A nanobody against a HAD family hydrolase

The surface covered by this nanobody ran from the face of a helix, where leucines and a tyrosine lay among charged side chains, onto a neighboring patch of loops and short helical segments. It belonged to a HAD family hydrolase from the TACK group of archaea. All structures and binding effects described here were model predictions, and experiments might show something different.

Target sequence: MQERFMKERANQHKTKKGQHSMNVTRLKAKGIFFDLDGTIVDSREAYYEAARTAFQAIGQEPPKTKVALEIPRMLERKQPINNLIKGDIHKFLEVYLKTYYSITTEKTKPLPNVSTTLETLSRKVKLALITMRAFPKENIIKELEDFRLAKYFTYVVTALDTHKPKPSPEALIKSVKALDVQMCDCIIVGDSISDMRAGKAAGSKTVAVLSGLFSRQELVEENPDLIIKDVTVLPKFIE

Starting nanobody sequence: QVQLQESGGGLVQAGGSLRLSCAASGNLLSFWVMGWYRQAPGKEREFVAAIPSDGRAYYADSVKGRFTISRDNAKNTVYLQMNSLKPEDTAVYYCASVGEGYWGQGTQVTVSS

In silico complex, binder last:
């Protein structure tokens, strides 16, 4: 009750839009930084397959999808996974990460209507992609080309291109410089706690999407400027 | 807490070889993408090579075919074999856990002409 009450009061600033946020929630933007996994592409199949394979490798029956997808969420939060693993945690993580890196590109697909959304936004603002995937940017660009999305992005930053990961603002600082815009005229759009924290640390506006692994309740706690179901809603809020 | 310690740097003639090592404290090396970066005087730290947990290595274009990254998870160690060294390879070389933010202190590599 106390935790839900606090989350509901924090969410009142954003979700009670009919009184305050709807009338003032128009975001001035000259640059938008998009996360990849859970924001532009759906990576849940890759996460689930990696988790399922790792559970099988330690002789544990894979749990239902919802429970299996706690693994990537908890790892991103740096939370222990001991209560989900009834065996060799080291072997579990080794198989999980090895599988994930081997299947990521073939097991991801664009989220619905992302292409139309990016086309609309790119006519008005500069777009950059920021991902924590540890691949050369050329590999990410090739994946975007295969999806016919690469043409909308002016700049791509991967985990290989930065020294400190999100929630550090480093990737946003690199991107704003490459886009030749001011950070105060920029928005980070992402599905994770790390995205919201990176944006606030950088001084950009923050938009959370519900298309990834994190719940509305978790994202509300980070006080984003806007929470939307997915990126297709974003054009309505851009000036 | 993870600590990374590089070794194997030194002075070498152009065309020569060096092997860098990165010893990790803690038992997390096998899970992470491990990488080598370098920083020449007056330049930004740049990517050299990375090896994810699946063992598929990635290289900067400037070192492809000359450098090989590898890992020995039993020894908690990552290696960079550097062959056909050029003066432009002169830099401090850093070991890193890509995406996790752990860095070594660096080891100097100097390639004389």

Residues were numbered sequentially along each chain, not by an antibody scheme. In the starting model, the binder's CDR1 and CDR2 lay along the target helix bearing H90, L93, E94, L97, K98 and Y101, while CDR3 and several framework residues covered the region around the target's L160 and H163. Each candidate was made from, and compared with, the parent sequence, meaning the best design up to that point.

1. G101W was predicted to bind far worse than the starting design, which remained the parent sequence. The binder's G101, in CDR3, had only grazed the target's H163 and P165. With tryptophan there, the complex could not be modelled with confidence, so no new contacts could be read. A large ring may not have fitted where there had been no side chain.

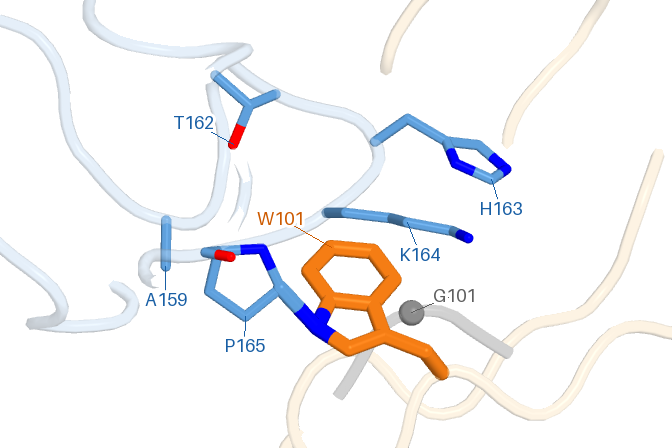
G101W is shown near target residues H163, K164 and P165, with the old residue in gray, the new side chain in orange and the target's residues in blue. Throughout, dashed lines are the polar contacts of just the one model drawn; a bond that most other predictions lack is treated as absent in the text.

2. W32F/S53W outperformed the parent sequence in silico, and both edits were carried forward. In CDR1, W32 had made no steady contact, whereas F32 rested against the target's L97, K98 and Y101. In CDR2, S53 had hydrogen-bonded to the backbone of L97 and K98, whereas W53 packed against the target's E94 and hydrogen-bonded to it. The pose shifted, and the binder's L28 replaced its F31 against H90, L93 and E94. Aromatic rings plausibly suited this helix, since they can cover both leucine and the carbon chains of charged residues, but neither edit could be credited alone.

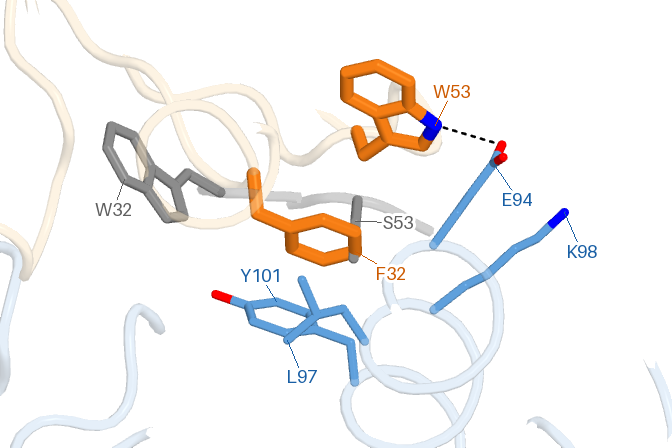
W32F and S53W are shown with target residues E94, L97, K98 and Y101.

3. With L28G/G99I, predicted binding was much weaker, and the pair was dropped. In CDR1, L28 had covered the target's H90, L93 and E94, but glycine merely brushed H90. In CDR3, G99 had skimmed the target's A159 and P165, and isoleucine reached Y101 instead. The salt bridge from the binder's E100 to the target's K78 disappeared, while another formed from the binder's E44 to K177. Stripping the side chain from position 28 was a plausible cost, although the two edits could not be separated.

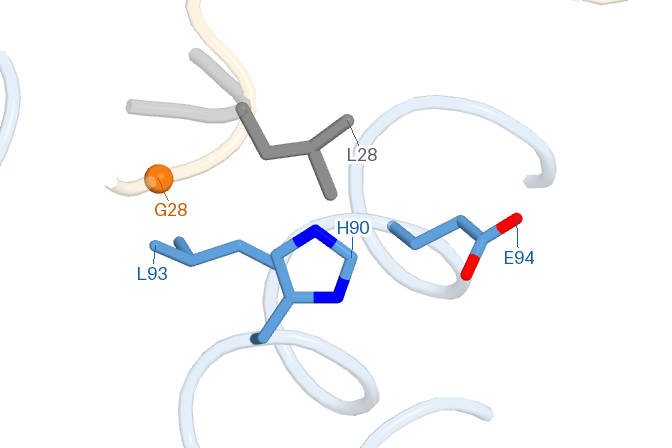
L28G is shown with target residues H90, L93 and E94.

4. G101N was predicted to impair binding severely and was not kept. Where glycine had lightly touched the target's H163 and P165, asparagine packed against K164, and the binder's Y37 gained contact with H163. These added contacts did not explain the loss. Since a modest polar side chain also fared badly, the CDR3 backbone may have needed a shape that glycine adopts most easily.

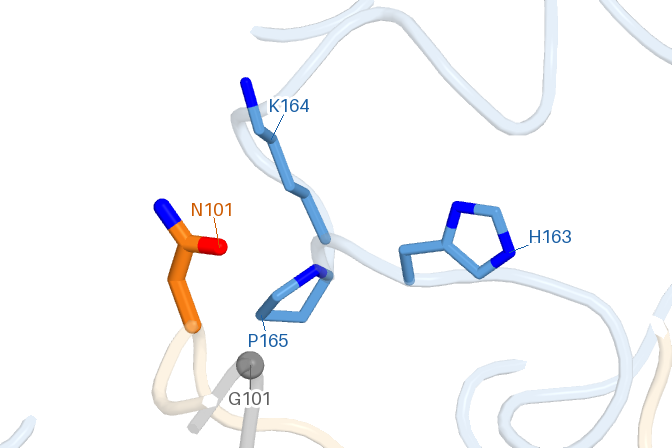
G101N is shown with target residues H163, K164 and P165.

5. W53K underperformed the parent sequence by a wide margin in silico, so tryptophan stayed. Its packing and hydrogen bond with the target's E94 vanished, and lysine found no steady partner despite its complementary charge. The binder's D54 now lay close to E94, bringing like charges together, while the binder's L28 and F32 lost part of their hold on the helix. The broad indole ring probably helped seat both loops in a way that a flexible chain could not.

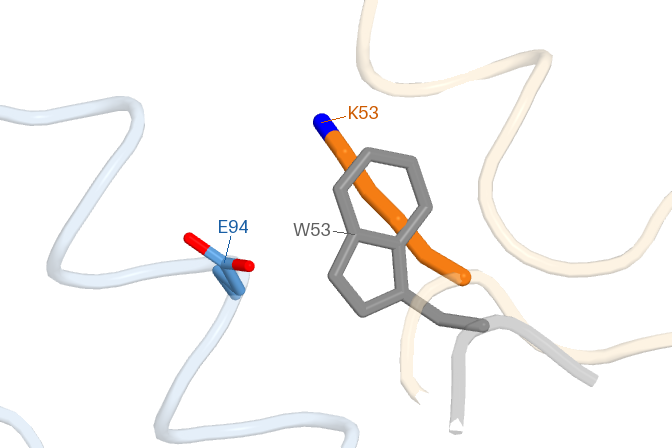
W53K is shown with target residue E94.

6. G101R was predicted to diminish binding greatly and was discarded. Arginine only grazed the target's P165, adding nothing to glycine's faint contacts with H163 and P165. Aromatic, neutral polar and positively charged replacements had now all fared badly at this binder position, suggesting that the absence of a side chain was what mattered.

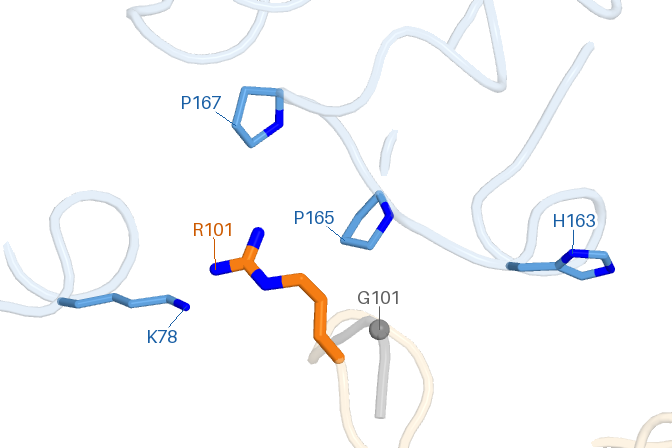
G101R is shown with target residues K78, H163, P165 and P167.

7. Predicted binding was weaker with F32H, and the parent sequence was unchanged. Histidine kept phenylalanine's contacts with the target's L97 and Y101 but missed K98. The binder's L29 gained contact with L93 as L28 lost it, and W53 no longer hydrogen-bonded to E94. A smaller, more polar ring seemed a poorer match for this largely nonpolar part of the helix.

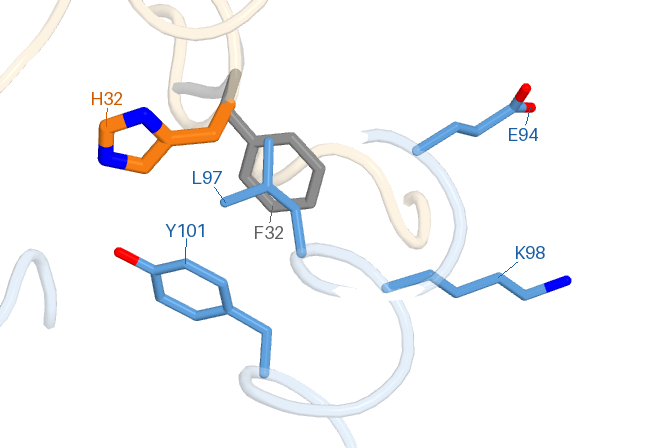
F32H is shown with target residues E94, L97, K98 and Y101.

8. F32E/V33Y was predicted to bind much worse, and neither edit was retained. The binder's F32 had lain against the target's L97, K98 and Y101, and its CDR1 neighbor V33 against Y101 and A134. The edited nanobody could not be placed reliably on the target. Burying a charge beside leucine could have been costly, as could crowding a tyrosine into valine's space, but the candidate did not distinguish between them.

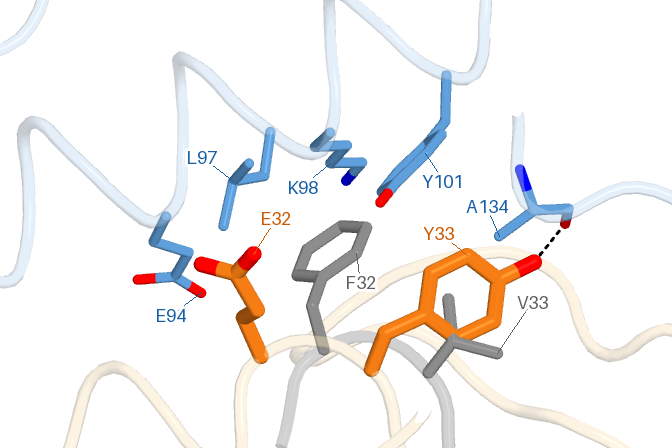
F32E and V33Y are shown with target residues E94, L97, K98, Y101 and A134.

9. Y58I underperformed in silico and was set aside. At this CDR2 position, both tyrosine and isoleucine packed against the target's P136, so the contacts alone did not account for the difference. Flat aromatic rings often stack well on proline, and a branched aliphatic side chain may have offered a poorer surface.

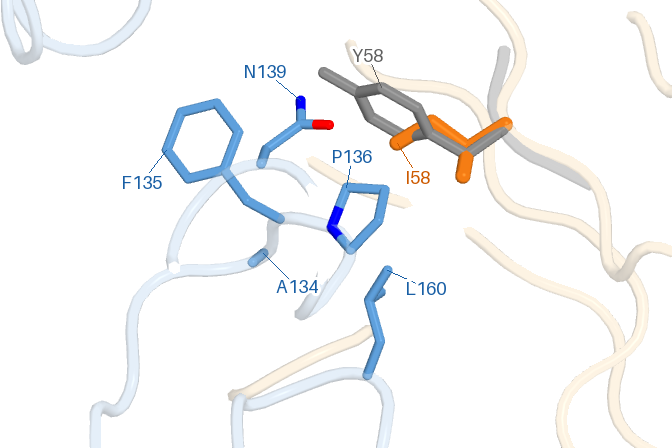
Y58I is shown with target residues A134, F135, P136, N139 and L160.

10. L29I was predicted to impair binding, so leucine remained. In CDR1, L29 had rested on the target's L97, whereas isoleucine made no steady contact. The binder's F31 also took over from L28 against H90, L93 and E94. Because these isomers differ in where they branch, the result pointed to side-chain shape and its effect on the loop more than to hydrophobicity.

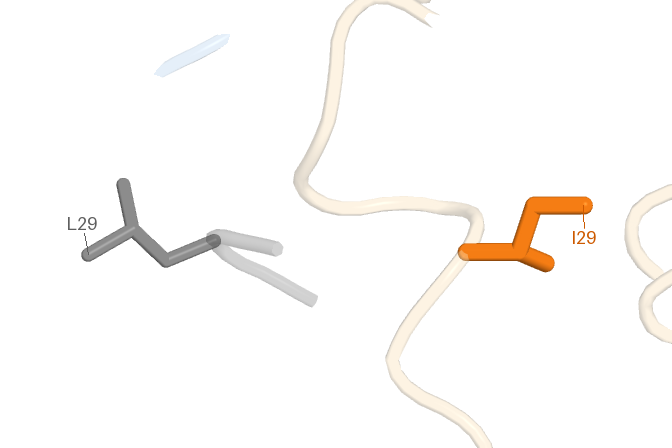
L29I is shown with the old binder laid onto the new pose and no target residue close enough to be drawn.

11. For L28I/P52T, predicted binding was far weaker, and the parent sequence stood. The binder's L28 had packed against the target's H90, L93 and E94, but isoleucine scarcely reached L93. At position 52 in CDR2, neither proline nor threonine made steady contact. Lost coverage of the helix may have contributed, as may the loss of proline's restraint on the loop, but neither was tested alone.

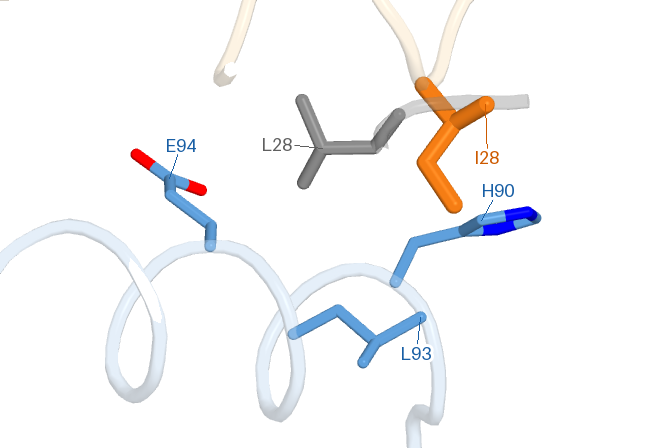
L28I is shown with target residues H90, L93 and E94.

12. L29H was predicted to bind worse and was not carried forward. Histidine gave up leucine's contact with the target's L97 and lay against the target's L75 instead. As with isoleucine, a differently shaped side chain apparently could not sit as leucine had, and the new contact did not compensate.

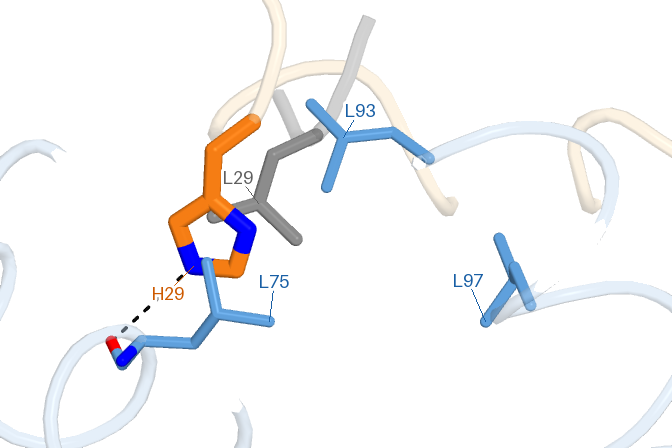
L29H is shown with target residues L75, L93 and L97.

13. Y58N was predicted to diminish binding sharply, leaving tyrosine in place. Asparagine still touched the target's P136, so again no missing contact explained the outcome. The order of tyrosine, then isoleucine, then asparagine was consistent with a preference for a broad nonpolar face against the proline.

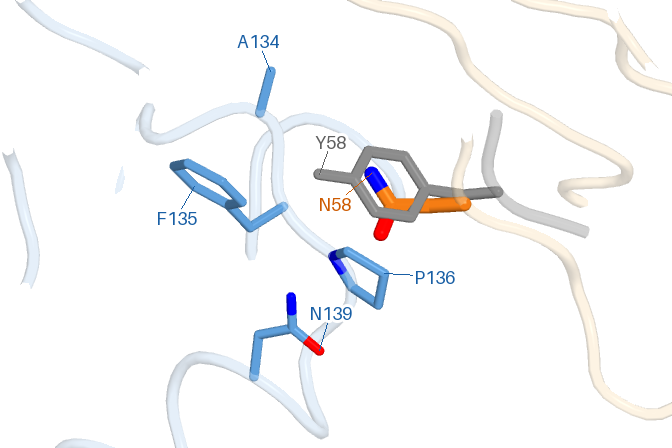
Y58N is shown with target residues A134, F135, P136 and N139.

14. L29F heavily underperformed the parent sequence in silico and was rejected. Unlike leucine, which had met the target's L97, phenylalanine made no steady contact. The binder's F31 moved onto L97, while F32 lost L97, K98 and Y101. Every replacement at position 29 had fared worse than leucine, possibly because its shape helped arrange the rest of CDR1.

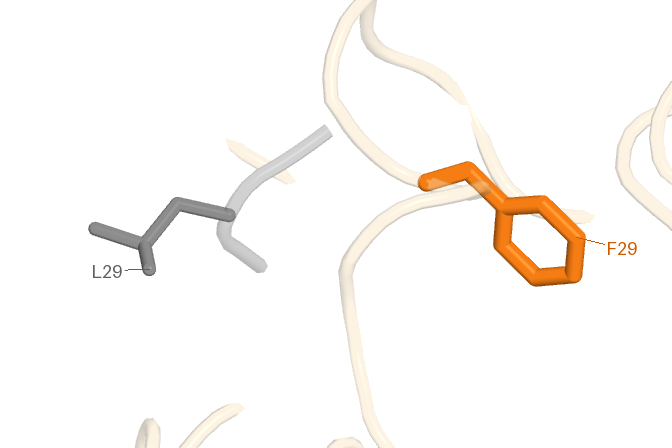
L29F is shown with the old binder laid onto the new pose and no target residue close enough to be drawn.

15. L28R was predicted to improve binding and joined the parent sequence. Leucine had packed against the target's H90, L93 and E94, whereas arginine both packed against H90 and hydrogen-bonded to it. The binder's S30 gained packing and a hydrogen bond with E94, and F31 reached H90. Meanwhile, the binder's L29 left L97 and F32 left L97 and K98, so those contacts were not indispensable. Arginine's long carbon chain and polar tip probably suited this histidine- and glutamate-bearing stretch of helix, which may also explain why the candidates with shorter glycine or isoleucine there had done poorly.

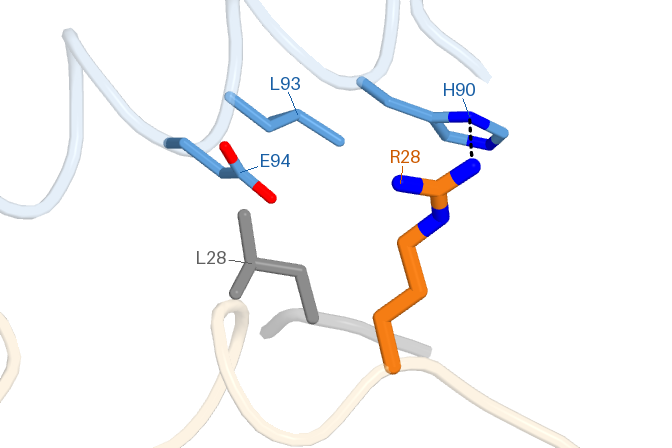
L28R is shown with target residues H90, L93 and E94.

16. G99L was predicted to boost binding and was kept. The binder's G99 had only skimmed the target's A159 and P165, but leucine packed against M132 and A134, apparently filling unused nonpolar space beside CDR3. That seemed to outweigh the loss of the salt bridge between the binder's E100 and the target's K78. Isoleucine at this position had met Y101 instead, but it had been paired with L28G, so its own effect remained unknown.

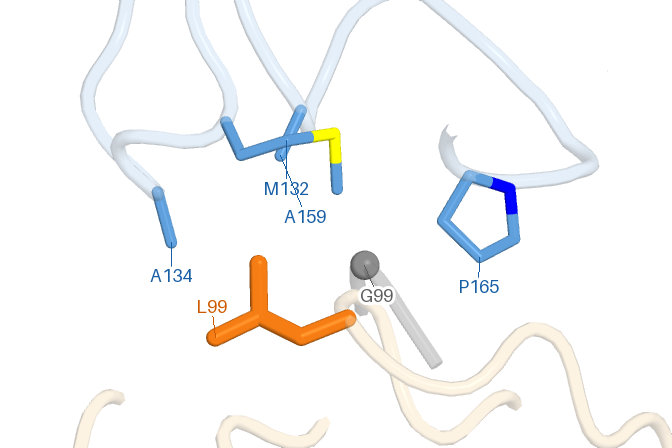
G99L is shown with target residues M132, A134, A159 and P165.

The best design overall carried L28R/W32F/S53W/G99L. It was predicted to bind far better than the starting nanobody, and its interface was modelled with confidence.

Final nanobody sequence: QVQLQESGGGLVQAGGSLRLSCAASGNRLSFFVMGWYRQAPGKEREFVAAIPWDGRAYYADSVKGRFTISRDNAKNTVYLQMNSLKPEDTAVYYCASVLEGYWGQGTQVTVSS

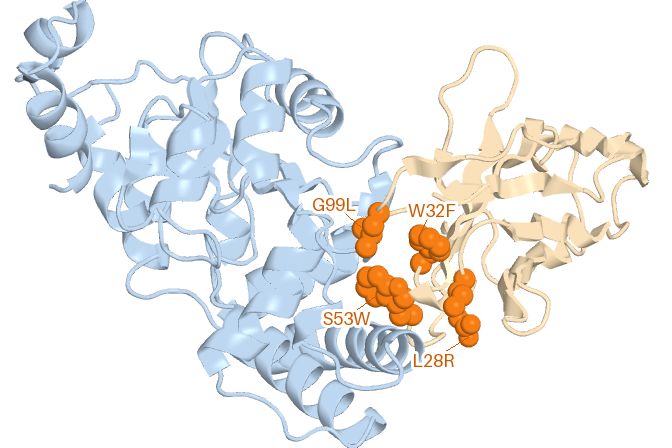
The whole final complex is shown with the target in pale blue, the binder in pale orange and the side chains that differ from the start as orange spheres.

Along the target helix, the predictions favored polar partners for H90 and E94 and broad rings over the nonpolar surface. In the final model, the binder's R28 packed against H90 and formed a salt bridge with E94, S30 hydrogen-bonded to E94, and F31 covered H90, L93, E94 and L97. The binder's W53 now lay over L97, K98 and Y101, with P52 and D54 also meeting Y101. Phenylalanine had been preferred to histidine at binder position 32, though it ended without a steady contact.

On the neighboring patch, the predictions favored an aromatic at binder position 58 against the target's P136 and Y101, and a leucine at 99 against M132 and A134, with the binder's V33 also touching A134. The binder's F47, A50 and V98 surrounded the target's L160, while Y37 hydrogen-bonded to the backbone of L160, and R45 and W103 to H163. These residues were never varied, so their role was inferred from the model alone.

The predictions argued against adding a side chain at the binder's G101, replacing its L29, exchanging the ring at 53 for lysine, or giving up the ring at 58. Glycine or isoleucine at 28, threonine at 52, glutamate at 32 and tyrosine at 33 also looked unpromising, but had been tested only in pairs.